Reading a minibinder's interface on methionine–tRNA ligase, one variant at a time

Our target today is methionine–tRNA ligase, the enzyme that attaches methionine to its tRNA; the chain shown may be one domain of it. Our binder is a minibinder of 71 residues.

Target: MSDEPMVPENTPKAEEPKPDPKISINKFFETELRVARILEAERVENADRLLKLQIDLGTERRQLVAGIAESYTPESLIGRSIIVVANLKPARIRGVDSDGMLLAATVDGRAVLASFDGEIPPGTQVG
Starting binder: GRVTLTREQWEALRPSLYFALLVNEYFVRLLPEDASDAAWDRALREARREARENGVPPPVSLYADDEEEEQ

Computed backbone of the complex, before any changes:
């Protein structure tokens, strides 16, 4: 009398996004995404596509550099909420300090920022 | 509170996230703290080249280079 059930089919488990080969899985899962609000925006000298942004992350303010000038004027950005990768090494781009990077889609070769249906406090986590 | 993105929203933003992490890895691994402005700009160009080679066109929103030419 042998009652061995069939081995169950593998239950599909929730798939986590896989990192690209050049990025460690620990770095990917340690990524900090936050909503920020743009407080000030201005063009970067000698860099036609770059804007320098002052952003509110709730508990602090930072400066970012972003290549969105062909899609957005500085004036149109004031008060706008964006998604920022907040836990990166501070960088220096075209001589300008940048502490974080915004996320945008590319549509027909142009940057398109995320939009939010409601008021979102600066610093709110994304994910 | 948290903001939750749909799968479609994540898919639209994933190339810029991939690129941000790739660029950051170049900066962390290859640049000393006293690196020149030119060294920073070169590392960014190298990261953009790698992204293209991996089939992920660099998003224009991340440190676009006004003088970069496409091949």
């Amino acid at each position: 009398m042998s009652d061995e059930p069939m081995v169950p089919e593998n239950t599909p488990k929730a798939e986590e996004p896989k990192p690209d080969p050049k990025i460690s899985i620990n770095k990917f899962f340690e990524t900090e995404l936050r909503v920020a609000r743009i407080l000030e925006a201005e063009r970067v000298e000698n860099a036609d596509r770059l804007l320098k942004l002052q952003i509110d992350l709730g508990t602090e303010r930072r400066q970012l550099v972003a290549g969105i000038a062909e899609s957005y004027t500085p004036e149109s950005l004031i008060g706008r909420s964006i998604i920022v990768v907040a836990n990166l090494k501070p960088a220096r781009i075209r001589g300008v300090d940048s502490d974080g990077m915004l996320l945008a889609a590319t549509v027909d070769g142009r940057a398109v920022l995320a939009s939010f249906d409601g008021e979102i406090p600066p610093g709110t986590q994304v994910g | 509170g948290r903001v939750t993105l749909t799968r479609e929203q994540w898919e639209a933003l994933r190339p810029s996230l991939y690129f941000a992490l790739l660029v950051n890895e170049y900066f962390v691994r290859l640049l000393p703290e006293d690196a020149s402005d030119a060294a920073w700009d070169r590392a960014l160009r190298e990261a953009r080249r790698e992204a293209r080679e991996n089939g992920v066109p660099p998003p224009v929103s991340l440190y676009a280079d006004d003088e970069e030419e496409e091949q």

Every structure here is modelled, and every verdict on binding comes from a computed estimate of the interface, not from a measurement.

Now the site. The target offers a greasy patch, with Ile23, Phe28, Leu33, Val85 and Leu103 close together, and beside it a strip formed by Ala91, Ile93 and Met101. Arg92 and Arg94 add positive charge at one side, and the tail around Gln125 to Gly127 lies at another. The binder answers with two helices and its loops. Helix 1, roughly Trp10 to Val28, covers the greasy patch and the strip. Helix 2 brings Asp37, Trp40 and Asp41 to the arginines. The first loop runs along the target's tail, and the last loop places Leu62 and Tyr63 near Met101. Each variant below is built on the running best and compared with it.

1. We begin on helix 2 with Trp40→Tyr. In the starting design, Trp40 packs against the target's Lys89, Ala91 and Arg92. With Trp40→Tyr, binding is predicted to come out stronger than for the running best, so Tyr40 is carried forward. The new side chain still packs on Ala91 and Arg92, and it now hydrogen-bonds to Lys89. Elsewhere, the binder's Leu21 loses its packing on Phe28. A likely reason is that a smaller aromatic ring with a polar hydroxyl suits this mixed surface better.

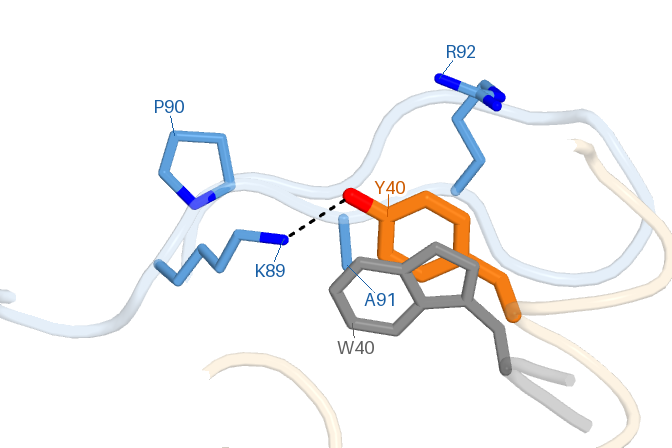
Trp40→Tyr in close-up, with the old side chain in gray, the new one in orange and the target's Lys89, Pro90, Ala91 and Arg92 in blue. The close-ups each come from a single predicted structure, whose polar contacts are dashed; the description keeps to bonds found in a majority of the models.

2. Next come four substitutions together: Gln9→Met + Arg14→Phe + Asn24→Val on helix 1, and Pro59→Glu in the last loop. Gln9 and Arg14 have no lasting contact with the target. Asn24 packs on Leu88 and its side chain hydrogen-bonds to the backbone of Lys89, while Pro59 only grazes Thr106. With these four, the predicted association of binder and target seems to deteriorate badly, and none is kept. The model no longer settles on a trustworthy placement, so there are no new contacts to read. Valine cannot replace asparagine's hydrogen bond, which may contribute, but the four changes cannot be separated.

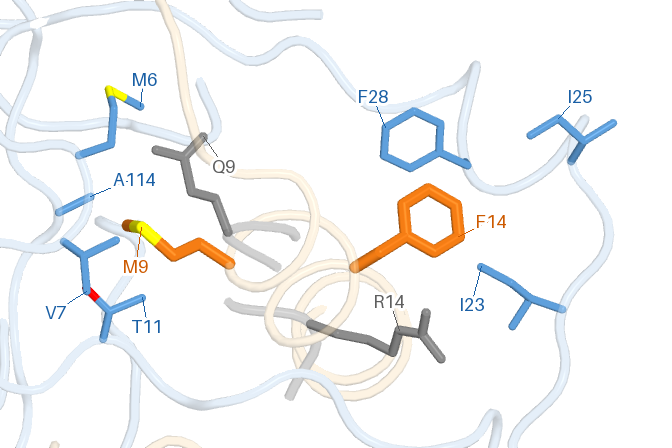
Gln9→Met and Arg14→Phe in close-up, with the target's Met6, Val7, Thr11, Ile23, Ile25, Phe28 and Ala114.

3. Another set of four: Tyr18→Val + Ala20→Thr on helix 1, Asp41→Phe on helix 2, and Pro59→Arg in the loop. Tyr18 packs on Ile23 and Ala20 on Met101. Asp41 packs on Arg94 and hydrogen-bonds to its backbone, and Pro59 again just brushes Thr106. By prediction, this mutant should bind the target far less avidly than the running best, so we return to the earlier design. Here too the model gives no reliable placement. Trading a negative aspartate for a greasy phenylalanine beside an arginine is one plausible cost, though nothing here isolates it.

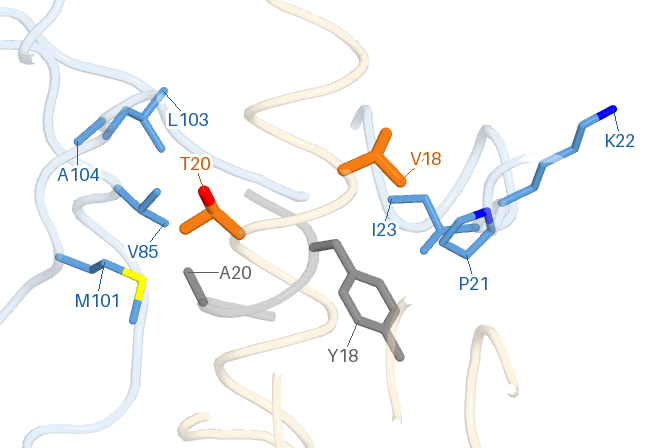
Tyr18→Val and Ala20→Thr in close-up, with the target's Pro21, Lys22, Ile23, Val85, Met101, Leu103 and Ala104.

4. Now position 9 by itself, near the start of helix 1: Gln9→Arg. The glutamine makes no steady contact with the target. With Gln9→Arg, predicted binding comes out about equal to the running best, and the change is not adopted. Arg9 does find a partner, as its side chain hydrogen-bonds to the backbone of Ser115, and the binder's Val3 gains packing on Thr124. The contacts do not tell us why these additions bring no benefit.

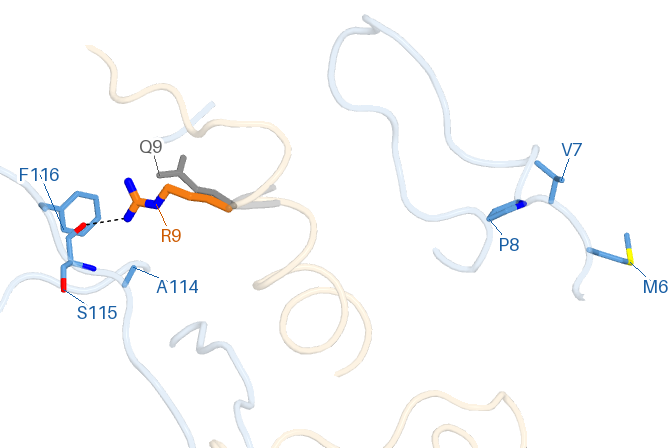
Gln9→Arg in close-up, with the target's Met6, Val7, Pro8, Ala114, Ser115 and Phe116.

5. Back to helix 2, with Tyr40→Ala. Tyr40 hydrogen-bonds to Lys89 and packs on Ala91 and Arg92. With Tyr40→Ala, the modelled association seems to deteriorate, and Tyr40 stays. Alanine only skims Ala91, Arg92 and Ile93. Around it, Phe27 loses its packing on Ile93, Asp37 on Gly95 and Asp41 on Arg94. The probable reason is size: a methyl group is too small to cover what the ring covered.

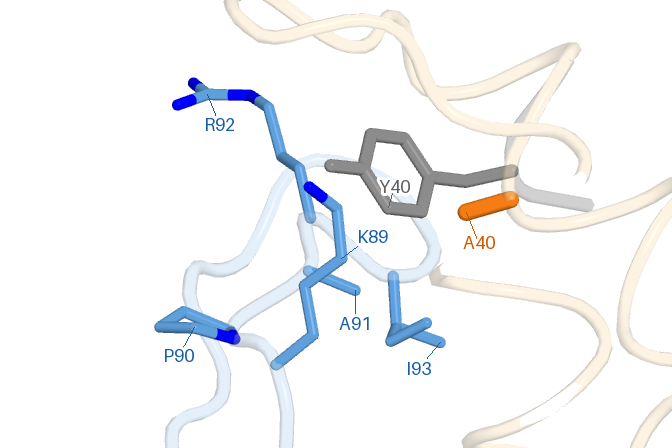
Tyr40→Ala in close-up, with the target's Lys89, Pro90, Ala91, Arg92 and Ile93.

6. The same position, now with a long charged side chain: Tyr40→Arg. The tyrosine being replaced is the one that bonds to Lys89 and packs on Ala91 and Arg92. This mutant should, by prediction, bind the target far less avidly than the running best, and it is set aside. Arg40 still packs on the target's Arg92, but places a like charge close to it. The backbone bond from the binder's Ala35 to Arg92 disappears, as does Asp41's bond to the backbone of Arg94. Repulsion between the two positive charges is the likely problem.

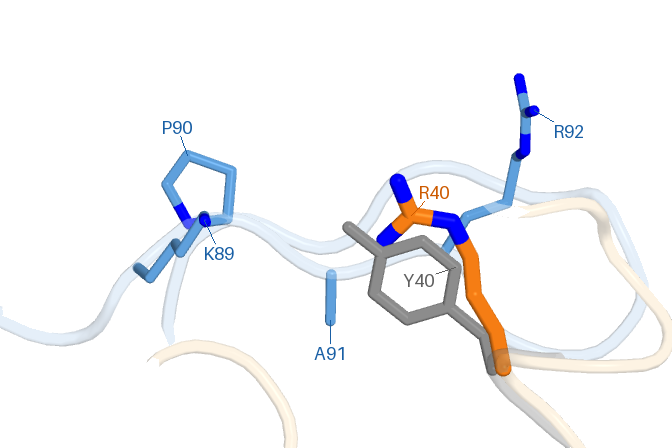
Tyr40→Arg in close-up, with the target's Lys89, Pro90, Ala91 and Arg92.

7. We move to the last loop, with Leu62→Tyr. Leu62 packs on Met101. With Leu62→Tyr, predicted binding comes out about equal to the running best, and leucine is retained. Tyr62 packs on Met101 as well. Val60 gains packing on Gly109, while Asp37 and Asp41 lose theirs on Gly95 and Arg94. Presumably both side chains offer enough nonpolar surface to satisfy the methionine.

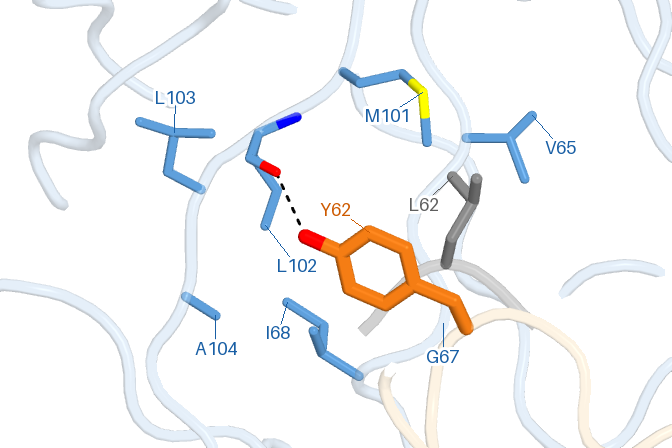
Leu62→Tyr in close-up, with the target's Val65, Gly67, Ile68, Met101, Leu102, Leu103 and Ala104.

8. Four together again: Ala20→Ser + Glu25→Ile on helix 1, Leu44→Gln on helix 2, and Leu62→Ile in the loop. Ala20 and Leu62 both pack on Met101, Leu44 packs on Ile93, and Glu25 lightly touches Lys27. With this set, the computed association seems to deteriorate sharply, so all four are dropped. Ser20 and Ile62 keep their packing on Met101, Gln44 only grazes Ile93, and Ile25 has no steady contact; Trp10 gains packing on Gly127. Polar glutamine is a poorer match for isoleucine than leucine is, which may matter, but the set does not show which change does the harm.

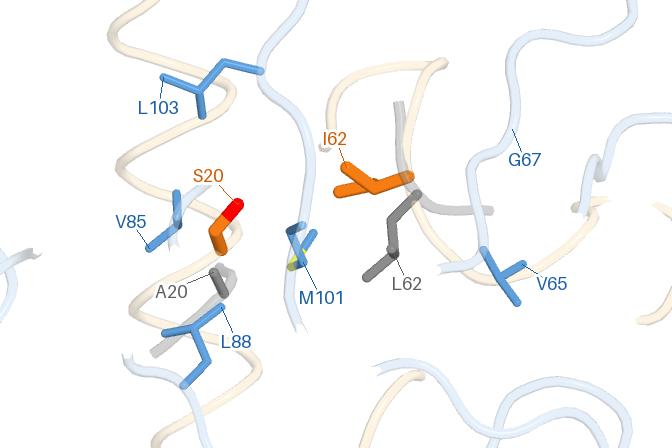
Leu62→Ile and Ala20→Ser in close-up, with the target's Val65, Gly67, Val85, Leu88, Met101 and Leu103.

9. Position 59 now stands alone: Pro59→Ala, in the last loop. The proline does little more than brush Thr106. This mutant is predicted to bind the target more avidly than the running best, so Ala59 joins Tyr40. Ala59 packs on Arg110, Arg2 hydrogen-bonds to Gln125, Pro57 packs on Thr106 and Leu62 on Leu102. In exchange, Val60 gives up Arg110 and Ala111, and Ser61 loses a backbone bond with Gly67. With gains and losses on both sides, the contacts alone do not explain the improvement.

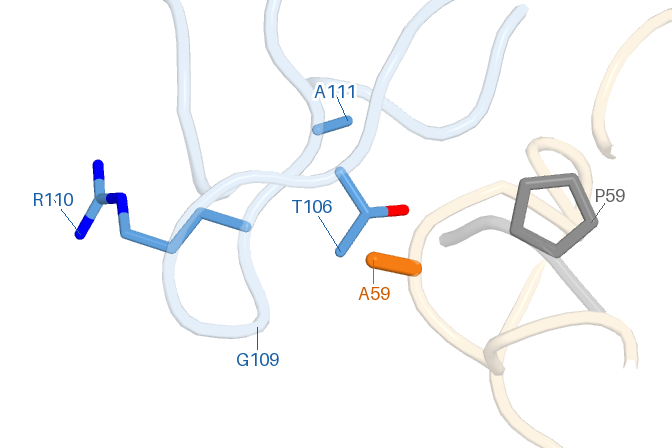
Pro59→Ala in close-up, with the target's Thr106, Gly109, Arg110 and Ala111.

10. Here is a neat test on helix 2: Tyr40→Phe, which removes only the hydroxyl. Tyr40 has its hydrogen bond to Lys89 and its packing on Ala91 and Arg92. With Tyr40→Phe, predicted binding comes out about equal to the running best, and tyrosine remains. Phe40 keeps the packing and loses the bond. Tyr63 gains packing on Leu50, and Leu62 loses Leu102. The inference is that the aromatic ring matters more here than the hydroxyl.

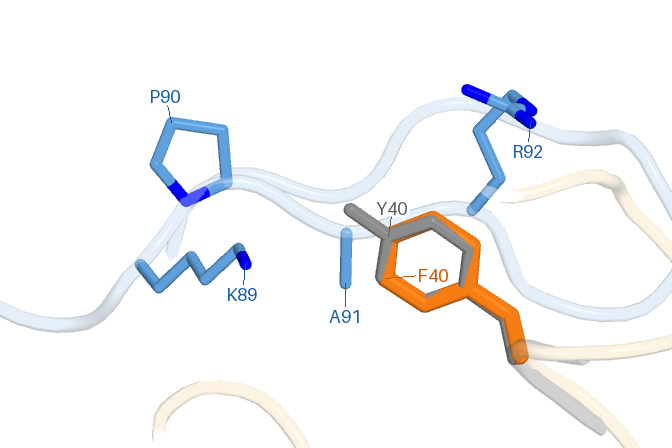
Tyr40→Phe in close-up, with the target's Lys89, Pro90, Ala91 and Arg92.

11. One more at this position: Tyr40→Glu, a negative charge near Arg92. It replaces the same ring, with its bond to Lys89 and its packing on Ala91 and Arg92. With Tyr40→Glu, the predicted association seems to deteriorate greatly, and the change is rejected. Glu40 hydrogen-bonds to the backbone of Arg92 but no longer packs on Ala91 or Arg92, and Asp41 loses its bond to the backbone of Arg94. Favorable charge, it seems, does not make up for the missing aromatic surface.

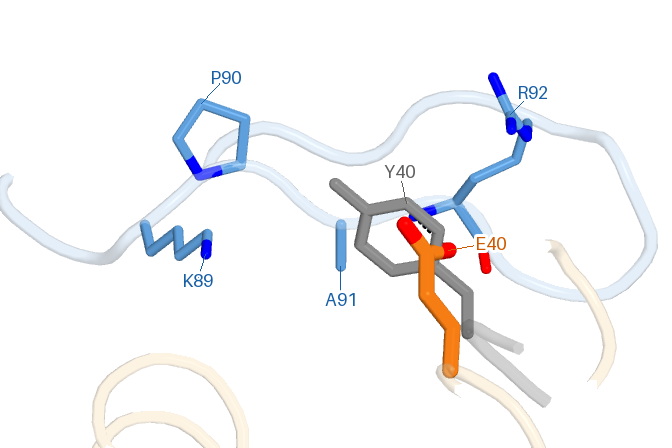
Tyr40→Glu in close-up, with the target's Lys89, Pro90, Ala91 and Arg92.

12. Four substitutions: Leu17→Phe + Phe19→Tyr on helix 1, and Leu44→Val + Glu53→Ala on helix 2. Leu17 packs on Ile23, Phe28 and Leu103, Phe19 on Met101 and Leu44 on Ile93; Glu53 touches nothing steadily. This mutant should, by prediction, bind the target more avidly than the running best, and all four changes are carried forward. Phe17 keeps its three partners and adds Thr31, Leu33 and Val85. Tyr19 still packs on Met101, Val44 merely grazes Ile93, and Ala53 remains without contact. Asp65 gains bonds to the backbones of Asp48 and Arg49 and packing on Leu50, while Val3 loses Val126. The larger ring at 17 may help fill the greasy patch, but the credit belongs to the set.

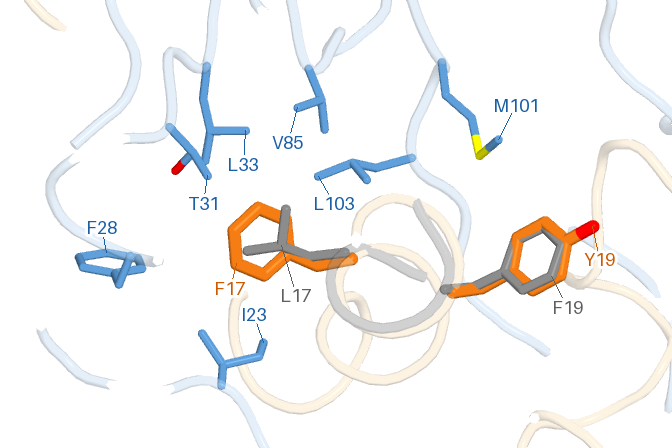
Leu17→Phe and Phe19→Tyr in close-up, with the target's Ile23, Phe28, Thr31, Leu33, Val85, Met101 and Leu103.

13. Toward the end of helix 1, we try Phe27→Met. Phe27 packs on Ala91 and Ile93. With Phe27→Met, binding is predicted to come out weaker than for the running best, so phenylalanine stays. Met27 keeps Ala91 but loses Ile93. Farther along the helix, Phe17 loses Ile23 and Tyr18 loses Lys22. Methionine is nonpolar too, so the likely loss is the broad aromatic face.

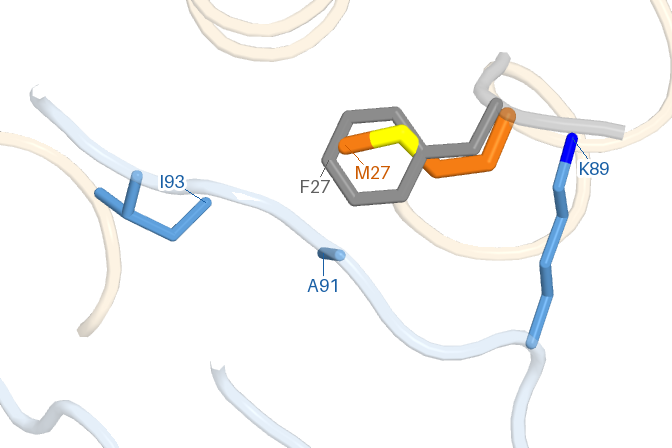
Phe27→Met in close-up, with the target's Lys89, Ala91 and Ile93.

14. Still on helix 1, Asn24→Phe. Asn24 packs on Leu88, and its side chain hydrogen-bonds to the backbone of Lys89. With Asn24→Phe, the modelled association seems to deteriorate heavily, and asparagine is kept. Phe24 still packs on Leu88, but the bond is gone. Val3 and Leu5 gain packing near the target's tail and on Ile83, while Ser16, Phe17 and Tyr18 each lose a contact. A nonpolar ring cannot make asparagine's hydrogen bond, which probably accounts for part of the cost.

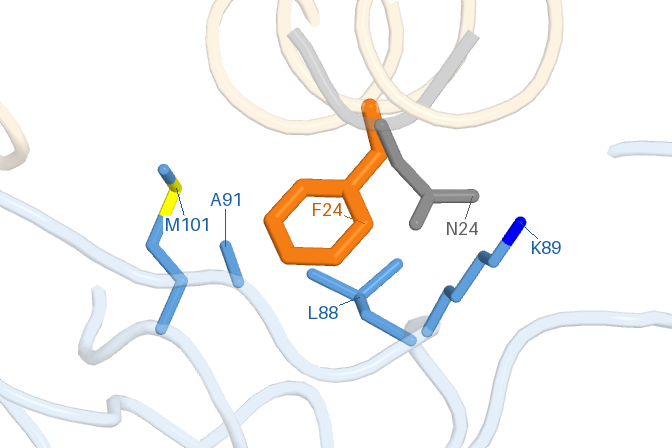
Asn24→Phe in close-up, with the target's Leu88, Lys89, Ala91 and Met101.

15. In the middle of the same helix, Ser16→Ile. The small serine packs on Leu103 and Ala104, and its side chain hydrogen-bonds to the backbone of Ala104. By prediction, this mutant should bind the target far less avidly than the running best, and Ser16 remains. The model offers no dependable placement, so new contacts cannot be described. Isoleucine is bulkier and cannot form that hydrogen bond; either could be the reason.

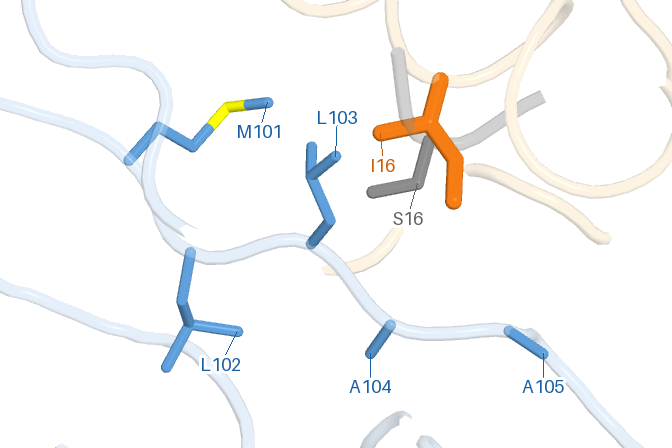
Ser16→Ile in close-up, with the target's Met101, Leu102, Leu103, Ala104 and Ala105.

16. Last, Arg2→Thr + Val3→Ile in the first loop, Phe17→Trp on helix 1, and Ala35→Glu between the helices. Arg2 hydrogen-bonds to and packs on Gln125. Val3 packs on Ile120 and shares backbone bonds with Gln125 and Gly127. Phe17 sits in the greasy patch, and Ala35 bonds through its own backbone to Arg92. With these four, predicted binding comes out much weaker than for the running best, and none is adopted. Thr2 keeps only packing on Gln125, and Glu35 loses its contact. Trp17 bonds to Thr31 but gives up Leu33 and Val85, while Ile3 actually gains packing. Lost polar contacts may contribute, but the set leaves the cause open.

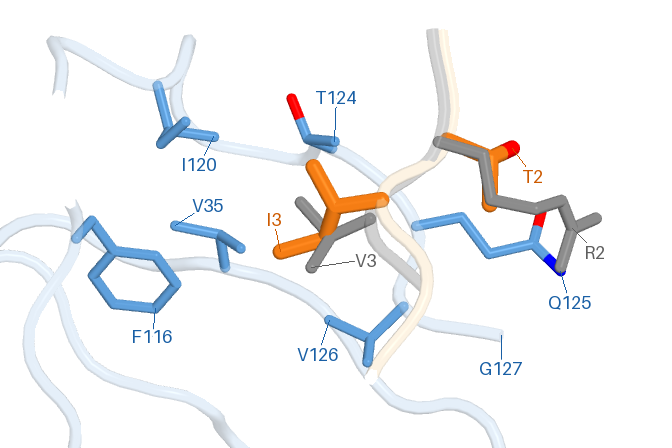
Val3→Ile and Arg2→Thr in close-up, with the target's Val35, Phe116, Ile120, Thr124, Gln125, Val126 and Gly127.

The overall best is therefore the design from variant 12, carrying Leu17→Phe, Phe19→Tyr, Trp40→Tyr, Leu44→Val, Glu53→Ala and Pro59→Ala. It is predicted to bind far better than the starting design.

Final binder: GRVTLTREQWEALRPSFYYALLVNEYFVRLLPEDASDAAYDRAVREARREARANGVPPAVSLYADDEEEEQ

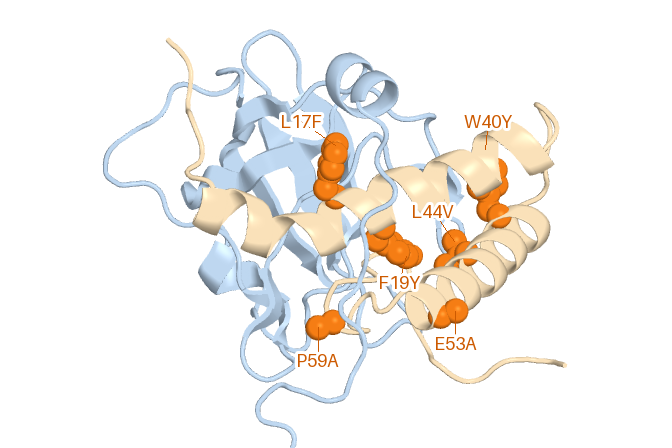
The whole final complex, with the target in pale blue, the binder in pale orange and the side chains that differ from the start as orange spheres.

So what does this target want from a binder? The clearest lesson is at position 40, beside Lys89, Ala91 and Arg92. The predictions favor a tyrosine or phenylalanine there, and disfavor alanine, arginine and glutamate. Along helix 1, they favor phenylalanine at 27 against Ala91 and Ile93, asparagine at 24 for the backbone of Lys89, and a small, polar serine at 16 beside Ala104. Bulky nonpolar replacements at 24 and 16 are best avoided.

Other lessons are softer. Phenylalanine at 17 looks well suited to the greasy patch, but both its arrival and its replacement by tryptophan came in company. Alanine is favored over proline at 59, for reasons the contacts leave unclear, and position 62 accepts leucine or tyrosine against Met101. Asp37, Asp41 and Asp65 all meet arginines in the final model, so keeping negative charge there is sensible, though no variant tests any of them alone.